# A nanobody against a glutaredoxin-related protein

The target is a glutaredoxin-related protein from Hoylesella shahii, possibly just one domain of it.

Target sequence: MTKVFVMATCPDCTQVKQKLAGNPAYELIDIGEHVRNLKQFLTLRDSNEAFNNAKTHGSVGIPCFLFEDGTVKFDLDSLNLDNIPSGSACSLDGKGC

Starting nanobody, numbered sequentially along its chain: EVQLAESGGGLVEPGGSLRLSCAASGRISYIYFMGWGRQAPGKQRELVATIDSDGETDYVDSVKGRFTISRDNAKNTVYLQMNSLKPEDTAVYYCNALAMDYDHRMSFSWGQGTQVTVSS

A model of the two together, with the target as the first chain:
Amino acid sequence: MTKVFVMATCPDCTQVKQKLAGNPAYELIDIGEHVRNLKQFLTLRDSNEAFNNAKTHGSVGIPCFLFEDGTVKFDLDSLNLDNIPSGSACSLDGKGC
Amino acid sequence: EVQLAESGGGLVEPGGSLRLSCAASGRISYIYFMGWGRQAPGKQRELVATIDSDGETDYVDSVKGRFTISRDNAKNTVYLQMNSLKPEDTAVYYCNALAMDYDHRMSFSWGQGTQVTVSS
């Protein structure tokens, strides 16, 4: 299960949350809702070189995708969504498409 | 971007107390969390204490009952009261903050650190 670190007030995270909503392959972790989530994220951020640019510029480093193999990515395009539609749900009545 | 200024570190005997302060400044509209981490020589930095905007706190187990984090929202300042200090508390203590500026950009940063040394 891929962990996805987000925050409700982050504009870039809104699209990610919408596309991944309800997808069991991904666990959404909102770092602004509980200090436990922030602690989990900061432990990763301090120990992973993928965050070097964020650290240099004072950016938070979200949205952040932590894959099961330990790989960290920051953009939605790095996700392999071929097996699972990109957050879209096509209704048979056509409303959701 | 948030700027952080720590103070209050120093040398103290085992069993002693210190109070750290950290002031956040910049174009800050909201602070979600402020907190403290520490890094002993040769070790990874660990989170020690965190306080959110509602005053809820979290501590690492090794400091529970000895350290207390508190916040002065009017000054955007966080404090760490450290009691019953032990030699293993020796580290550089870093303040952190997760904040939003007036342009709705979020930032997270660590301060420059303040040395705490607990020795006889």

Every structure and binding change here is computed rather than measured.

## The binder's CDR loops

The first step changes binder tyrosine 32 to serine, in CDR1. The starting design has no reliable docked position, so its contacts are unknown. Would the variant bind more weakly or more strongly?

Prediction: More weakly, most likely. It cannot be placed reliably either, so no contacts explain the result.

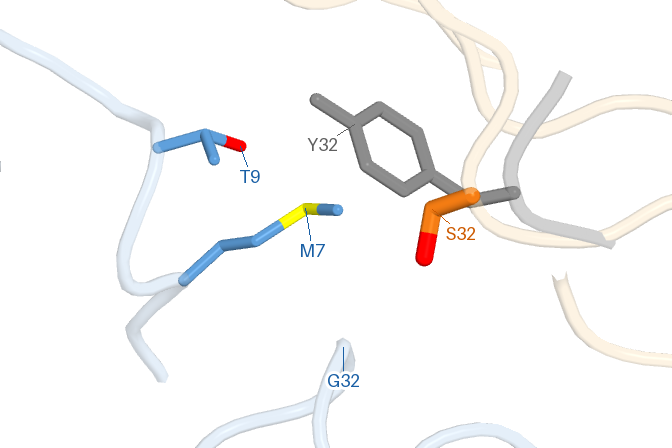
Tyrosine 32 to serine near target Met7, Thr9 and Gly32, with the old side chain gray, the new one orange and target residues blue. Dashes in these pictures mark polar contacts in a single prediction; a bond that most other predictions lack is treated as absent in the text.

Is the starting design a worse binder after changing its neighbouring phenylalanine 33 to tyrosine?

Prediction: Yes, it binds worse. The added hydroxyl leaves the docking unresolved.

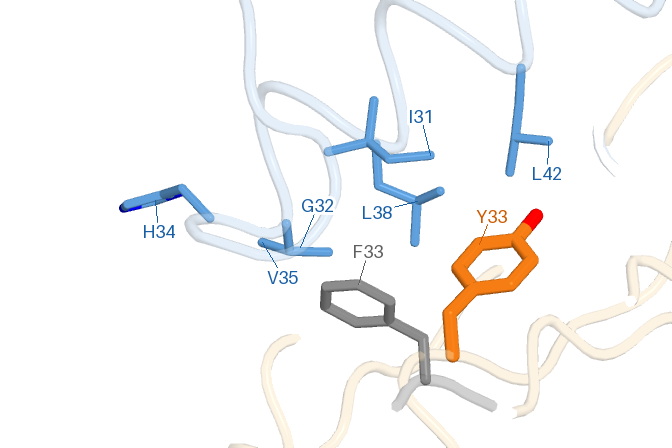
Phenylalanine 33 to tyrosine near target Gly32, His34, Val35 and Leu38.

What follows from changing binder aspartate 58 to isoleucine in CDR2, together with leucine 98 to arginine in CDR3?

Prediction: Impaired binding. The complex remains uncertain, and neither replacement can be blamed individually.

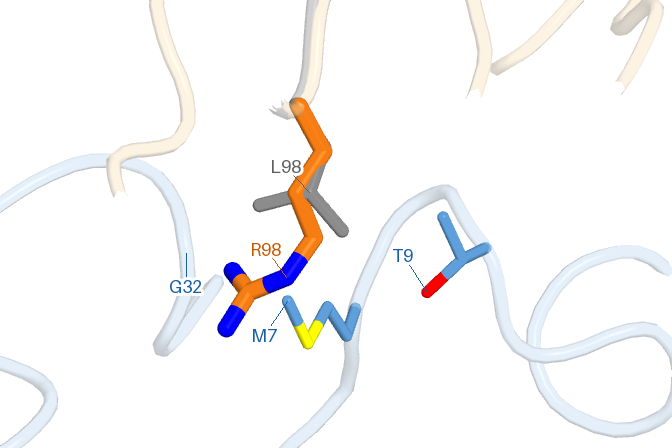
Leucine 98 to arginine near target Met7, Thr9 and Gly32, with the old binder overlaid on the new pose.

If we change binder tyrosine 32 to glycine and aspartate 58 to tryptophan, do we lose affinity?

Prediction: Yes, affinity falls, again with no dependable structure to say why.

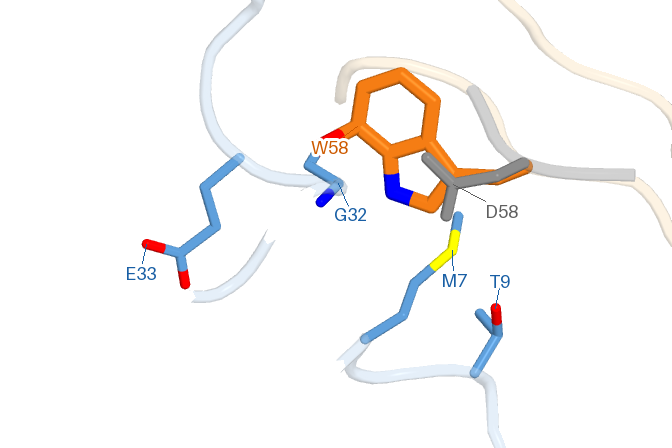
Aspartate 58 to tryptophan near target Met7, Thr9, Gly32 and Glu33, with the old binder overlaid on the new pose.

If binder phenylalanine 33 to leucine were the only difference, would binding remain the same?

Prediction: Yes, roughly. The docking stays unsettled, and the starting design remains the incumbent, the best so far.

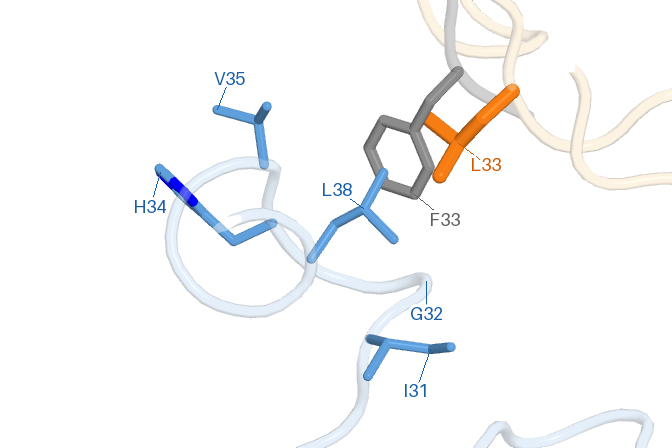
Phenylalanine 33 to leucine near target Gly32, His34, Val35 and Leu38.

Does changing binder tyrosine 32 to arginine improve binding, or is it a liability?

Prediction: It improves binding greatly, and this variant becomes the incumbent. A credible complex emerges, with binder Arg32 resting against target Met7 and Gly32 and hydrogen-bonding to the Gly32 backbone. Arginine's long reach and hydrogen-bond donors may anchor the loop in a way tyrosine and serine cannot.

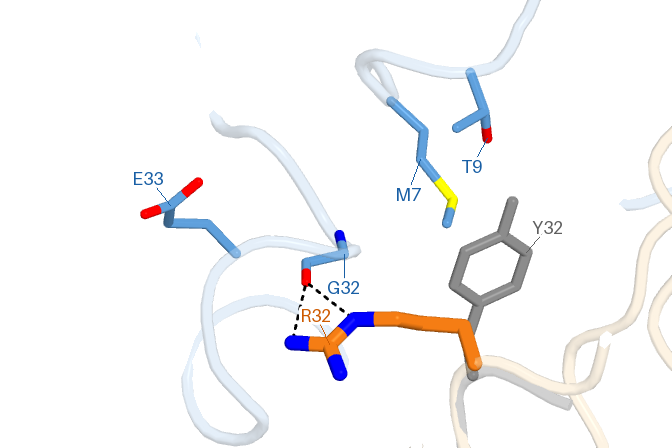
Tyrosine 32 to arginine near target Met7, Thr9, Gly32 and Glu33.

## The target's helical face and nearby loops

This step pairs binder threonine 50 to phenylalanine, in CDR2, with phenylalanine 108 to leucine, in CDR3. Thr50 touches target Val35. Phe108 lies against target Leu42, Arg45 and Val60, and shares a backbone hydrogen bond with Gly58. Would the variant bind more weakly or more strongly than the incumbent?

Prediction: More strongly, most likely, and both replacements carry forward. Phe50 spans target Val35, Leu38, Lys39 and Leu42. Leu108 keeps its predecessor's packing partners and adds target Phe41, but drops the hydrogen bond.

Elsewhere, binder Arg32 gains a hydrogen bond to the target's Glu33 backbone and leaves Met7. Binder Leu98 leaves target Val60, and binder Trp110 loses its hydrogen bond to target Asp46. Broader hydrophobic coverage of the helix plausibly outweighs these losses, though neither replacement can be credited alone.

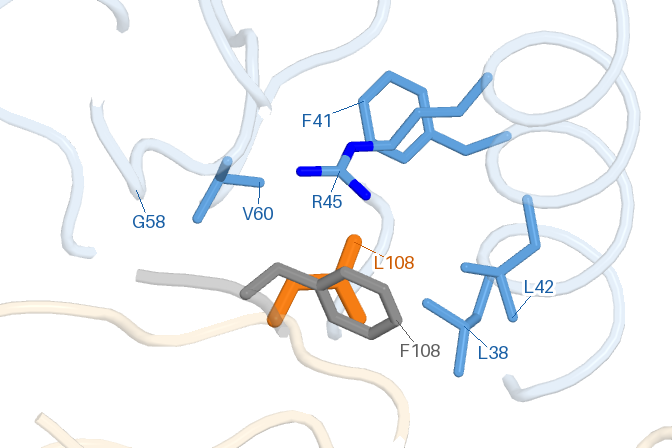
Phenylalanine 108 to leucine near target Phe41, Leu42, Arg45, Gly58 and Val60.

Binder Asp58 touches target Val35 and forms a salt bridge with Lys39. Is the design a worse binder after changing aspartate 58 to asparagine?

Prediction: Yes, far worse, and the docking becomes unreliable. Asparagine is similar in shape but neutral, which suggests the charge pairing matters.

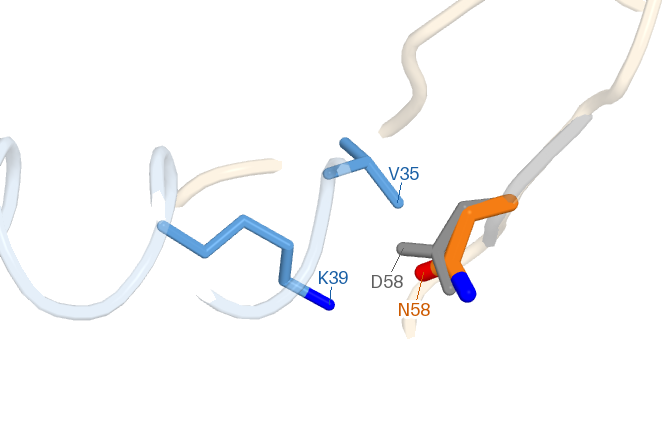
Aspartate 58 to asparagine near target Val35 and Lys39, overlaid on the earlier design's pose.

In CDR3, binder Met100 rests on Thr9 in a target loop. What follows from changing methionine 100 to tryptophan?

Prediction: Impaired binding. Trp100 packs against target Met7 and hydrogen-bonds to Thr9, so its contacts do not explain the decline.

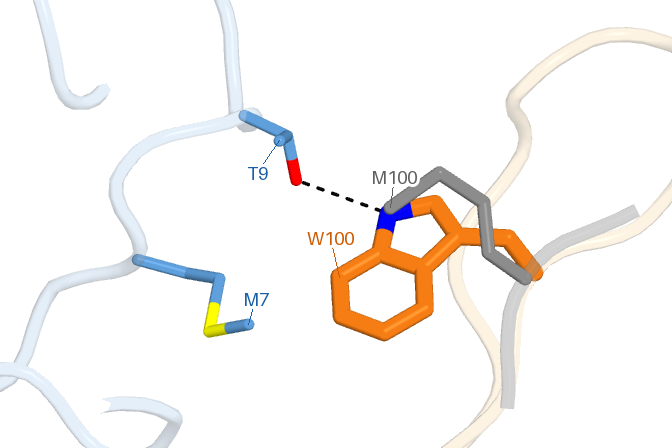
Methionine 100 to tryptophan near target Met7 and Thr9.

Back at the salt bridge to target Lys39, if we change binder aspartate 58 to proline, do we lose affinity?

Prediction: Yes, affinity falls sharply, and no clear binding mode survives. Like asparagine, proline removes the charge, and it may also distort the backbone.

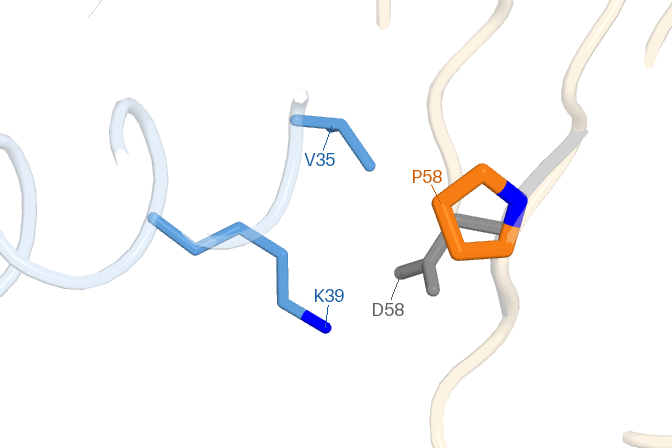
Aspartate 58 to proline near target Val35 and Lys39, overlaid on the earlier design's pose.

Binder Phe50 covers target Val35, Leu38, Lys39 and Leu42. If phenylalanine 50 to tryptophan were the only difference, would binding remain the same?

Prediction: No, it would decrease. Trp50 retains only target Val35, perhaps because the larger ring cannot settle against the helix.

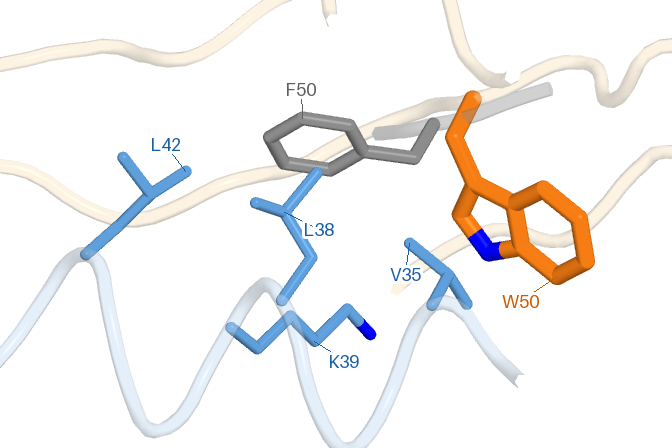
Phenylalanine 50 to tryptophan near target Val35, Leu38, Lys39 and Leu42.

## Around target Met7 and Gly32

Binder Leu98 sits against target Met7 and Ile31. Does leucine 98 to phenylalanine improve binding, or is it a liability?

Prediction: It is a severe liability, leaving the complex poorly defined. Both side chains are hydrophobic, so size or shape is the likelier problem.

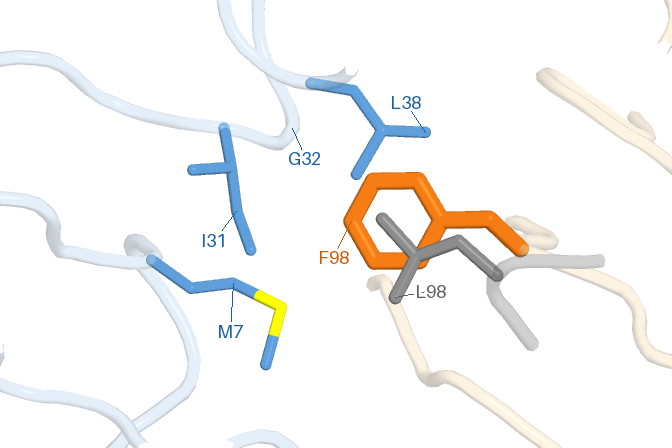
Leucine 98 to phenylalanine near target Met7, Ile31, Gly32 and Leu38.

Binder Arg32 touches target Gly32 and hydrogen-bonds to the backbone there and at Glu33. Would arginine 32 to phenylalanine make binding weaker or stronger?

Prediction: Weaker, most likely. Phe32 leans on target Met7 and Thr9 instead, while binder Met106 loses touch with target Ile62. Nonpolar packing seems a poor exchange for hydrogen bonds that phenylalanine's ring cannot make.

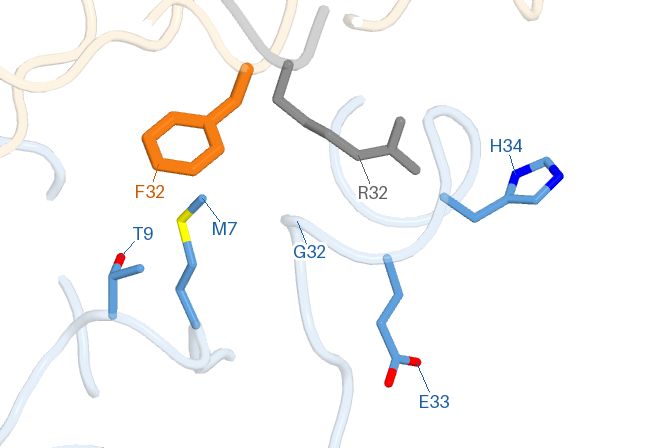
Arginine 32 to phenylalanine near target Met7, Thr9, Gly32 and Glu33.

## CDR3 and the surrounding interface

Binder Ser107 only grazes target Val60. Is the design a worse binder after changing serine 107 to histidine?

Prediction: No, it binds about the same, and the incumbent stays. His107 also just brushes target Val60, suggesting this side chain contributes little.

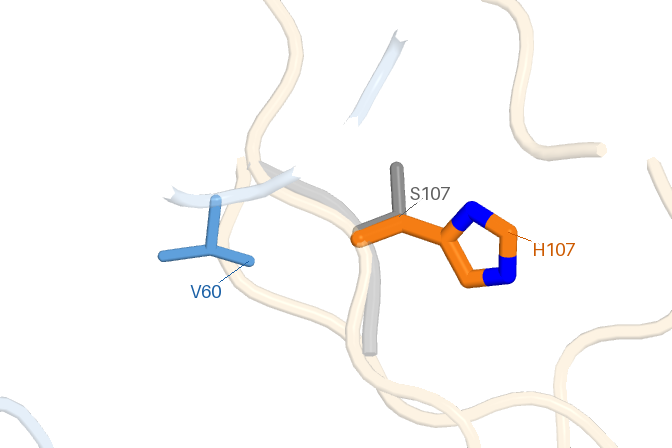
Serine 107 to histidine near target Val60.

Binder Leu108 nestles among target Phe41, Leu42, Arg45 and Val60. What follows from changing leucine 108 to glycine?

Prediction: Severely impaired binding, with no trustworthy docking. Removing the side chain probably empties a largely hydrophobic site and loosens the loop.

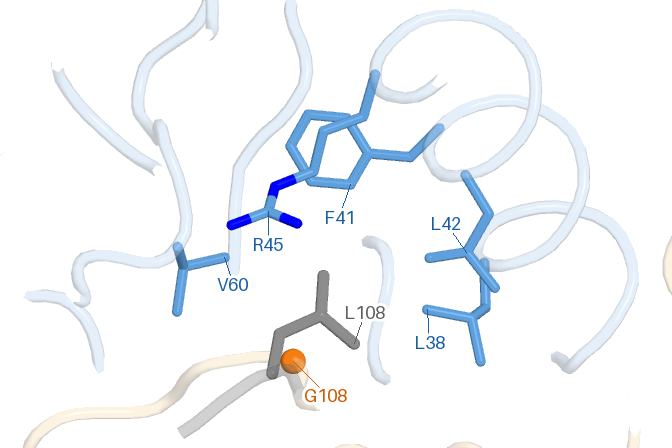
Leucine 108 to glycine near target Phe41, Leu42, Arg45 and Val60, overlaid on the earlier design's pose.

Binder Asp58 meets target Val35 and Lys39, while binder Leu98 meets Met7 and Ile31. If we change aspartate 58 to glutamate and leucine 98 to arginine, do we lose affinity?

Prediction: Yes, a great deal, and the binder's placement becomes uncertain. Glutamate keeps the charge but reaches further, while arginine brings charge to a nonpolar patch. Either or both could be responsible.

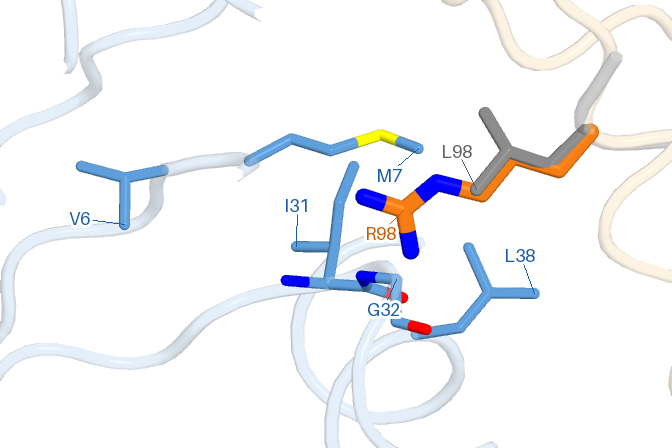
Leucine 98 to arginine near target Met7, Ile31 and Leu38, overlaid on the earlier design's pose.

Binder Asn96 makes only glancing contact with target Leu38 and Leu42. If asparagine 96 to arginine were the only difference, would binding remain the same?

Prediction: No, it would decrease sharply. Arg96 packs against target Leu42 and forms a salt bridge with Asp46, but lies near the target's positively charged Arg45. The binder's own Arg45 loses its bridge to Asp46, binder Leu47 leaves target Lys39, and binder Arg32 loses its bond to target Glu33.

Binder Arg32, Phe33 and Asp52 gain contact with target Met7, Ile31 and Val35, respectively. Repulsion and the disruption of existing bonds probably outweigh those gains.

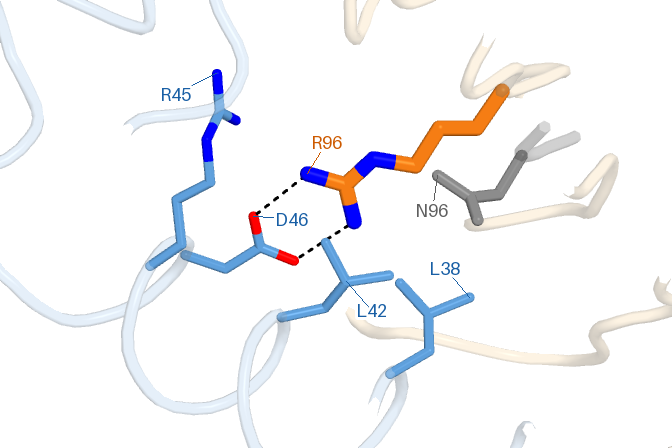
Asparagine 96 to arginine near target Leu38, Leu42, Arg45 and Asp46.

Binder Met106 touches target Met7, Cys10 and Ile62. Does methionine 106 to proline improve binding, or is it a liability?

Prediction: It improves binding, giving a new incumbent. Pro106 keeps target Met7 and trades the others for Val60 and Cys97. Binder Met100 now reaches target Met7, and binder His104 gains a backbone hydrogen bond with target Thr9. Proline's rigidity may hold CDR3 in a shape that fits these loops.

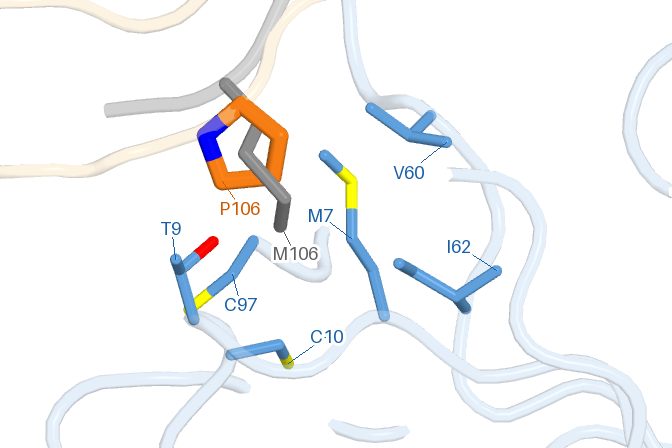
Methionine 106 to proline near target Met7, Cys10, Val60, Ile62 and Cys97.

Binder Phe33 lies against target Gly32, His34, Val35 and Leu38, and binder Leu98 against Met7 and Ile31. Would phenylalanine 33 to leucine with leucine 98 to glycine make binding weaker or stronger?

Prediction: Much weaker, most likely, with no dependable complex. Both replacements remove hydrophobic bulk. Leu33 alone was neutral earlier, but in a design without reliable docking, so the blame cannot be divided.

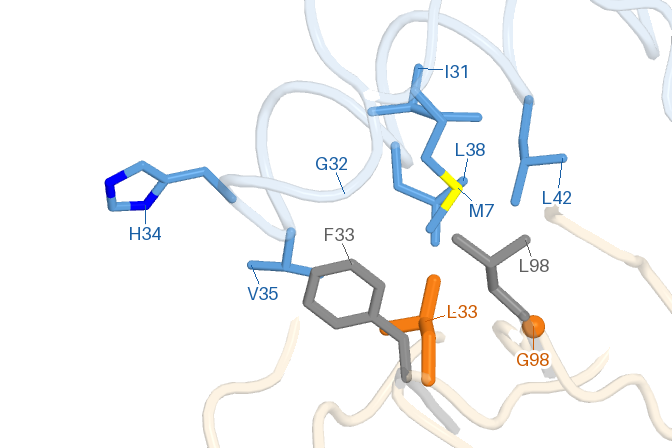
Phenylalanine 33 to leucine and leucine 98 to glycine near target Met7, Ile31, Val35 and Leu38.

## The whole interface

The best design carries tyrosine 32 to arginine, threonine 50 to phenylalanine, methionine 106 to proline and phenylalanine 108 to leucine. It has a confidently modelled interface and is predicted to bind far better than the start.

Its sequence: EVQLAESGGGLVEPGGSLRLSCAASGRISYIRFMGWGRQAPGKQRELVAFIDSDGETDYVDSVKGRFTISRDNAKNTVYLQMNSLKPEDTAVYYCNALAMDYDHRPSLSWGQGTQVTVSS

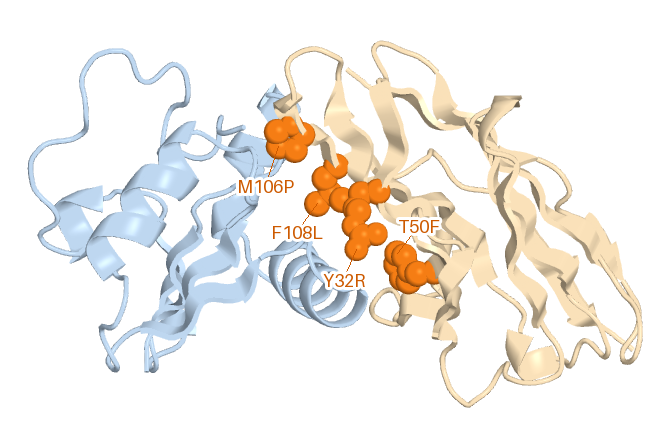
The final complex, with the target pale blue, the binder pale orange and the changed side chains as orange spheres.

The predictions favor well-fitted hydrophobic side chains on the target's helical face: binder Phe33 and Phe50 over Val35 and Leu38, and Leu108 among Phe41, Leu42 and Val60. Framework Leu47 and Trp110 also cover target Leu42. Around target Met7, they favor binder Leu98, Met100 and a rigid Pro106.

The favored polar anchors are binder Arg32, bonding to the target's Gly32 and Glu33 backbone, and Asp58, pairing with target Lys39. The binder's Arg45 adds a salt bridge to target Asp46, while binder position 107 appears more forgiving.

In the binder, the predictions argue against tryptophan at 50 or 100, phenylalanine at 32 or 98, losing the charge at 58, removing the side chain at 108, and placing arginine at 96 beside the target's Arg45.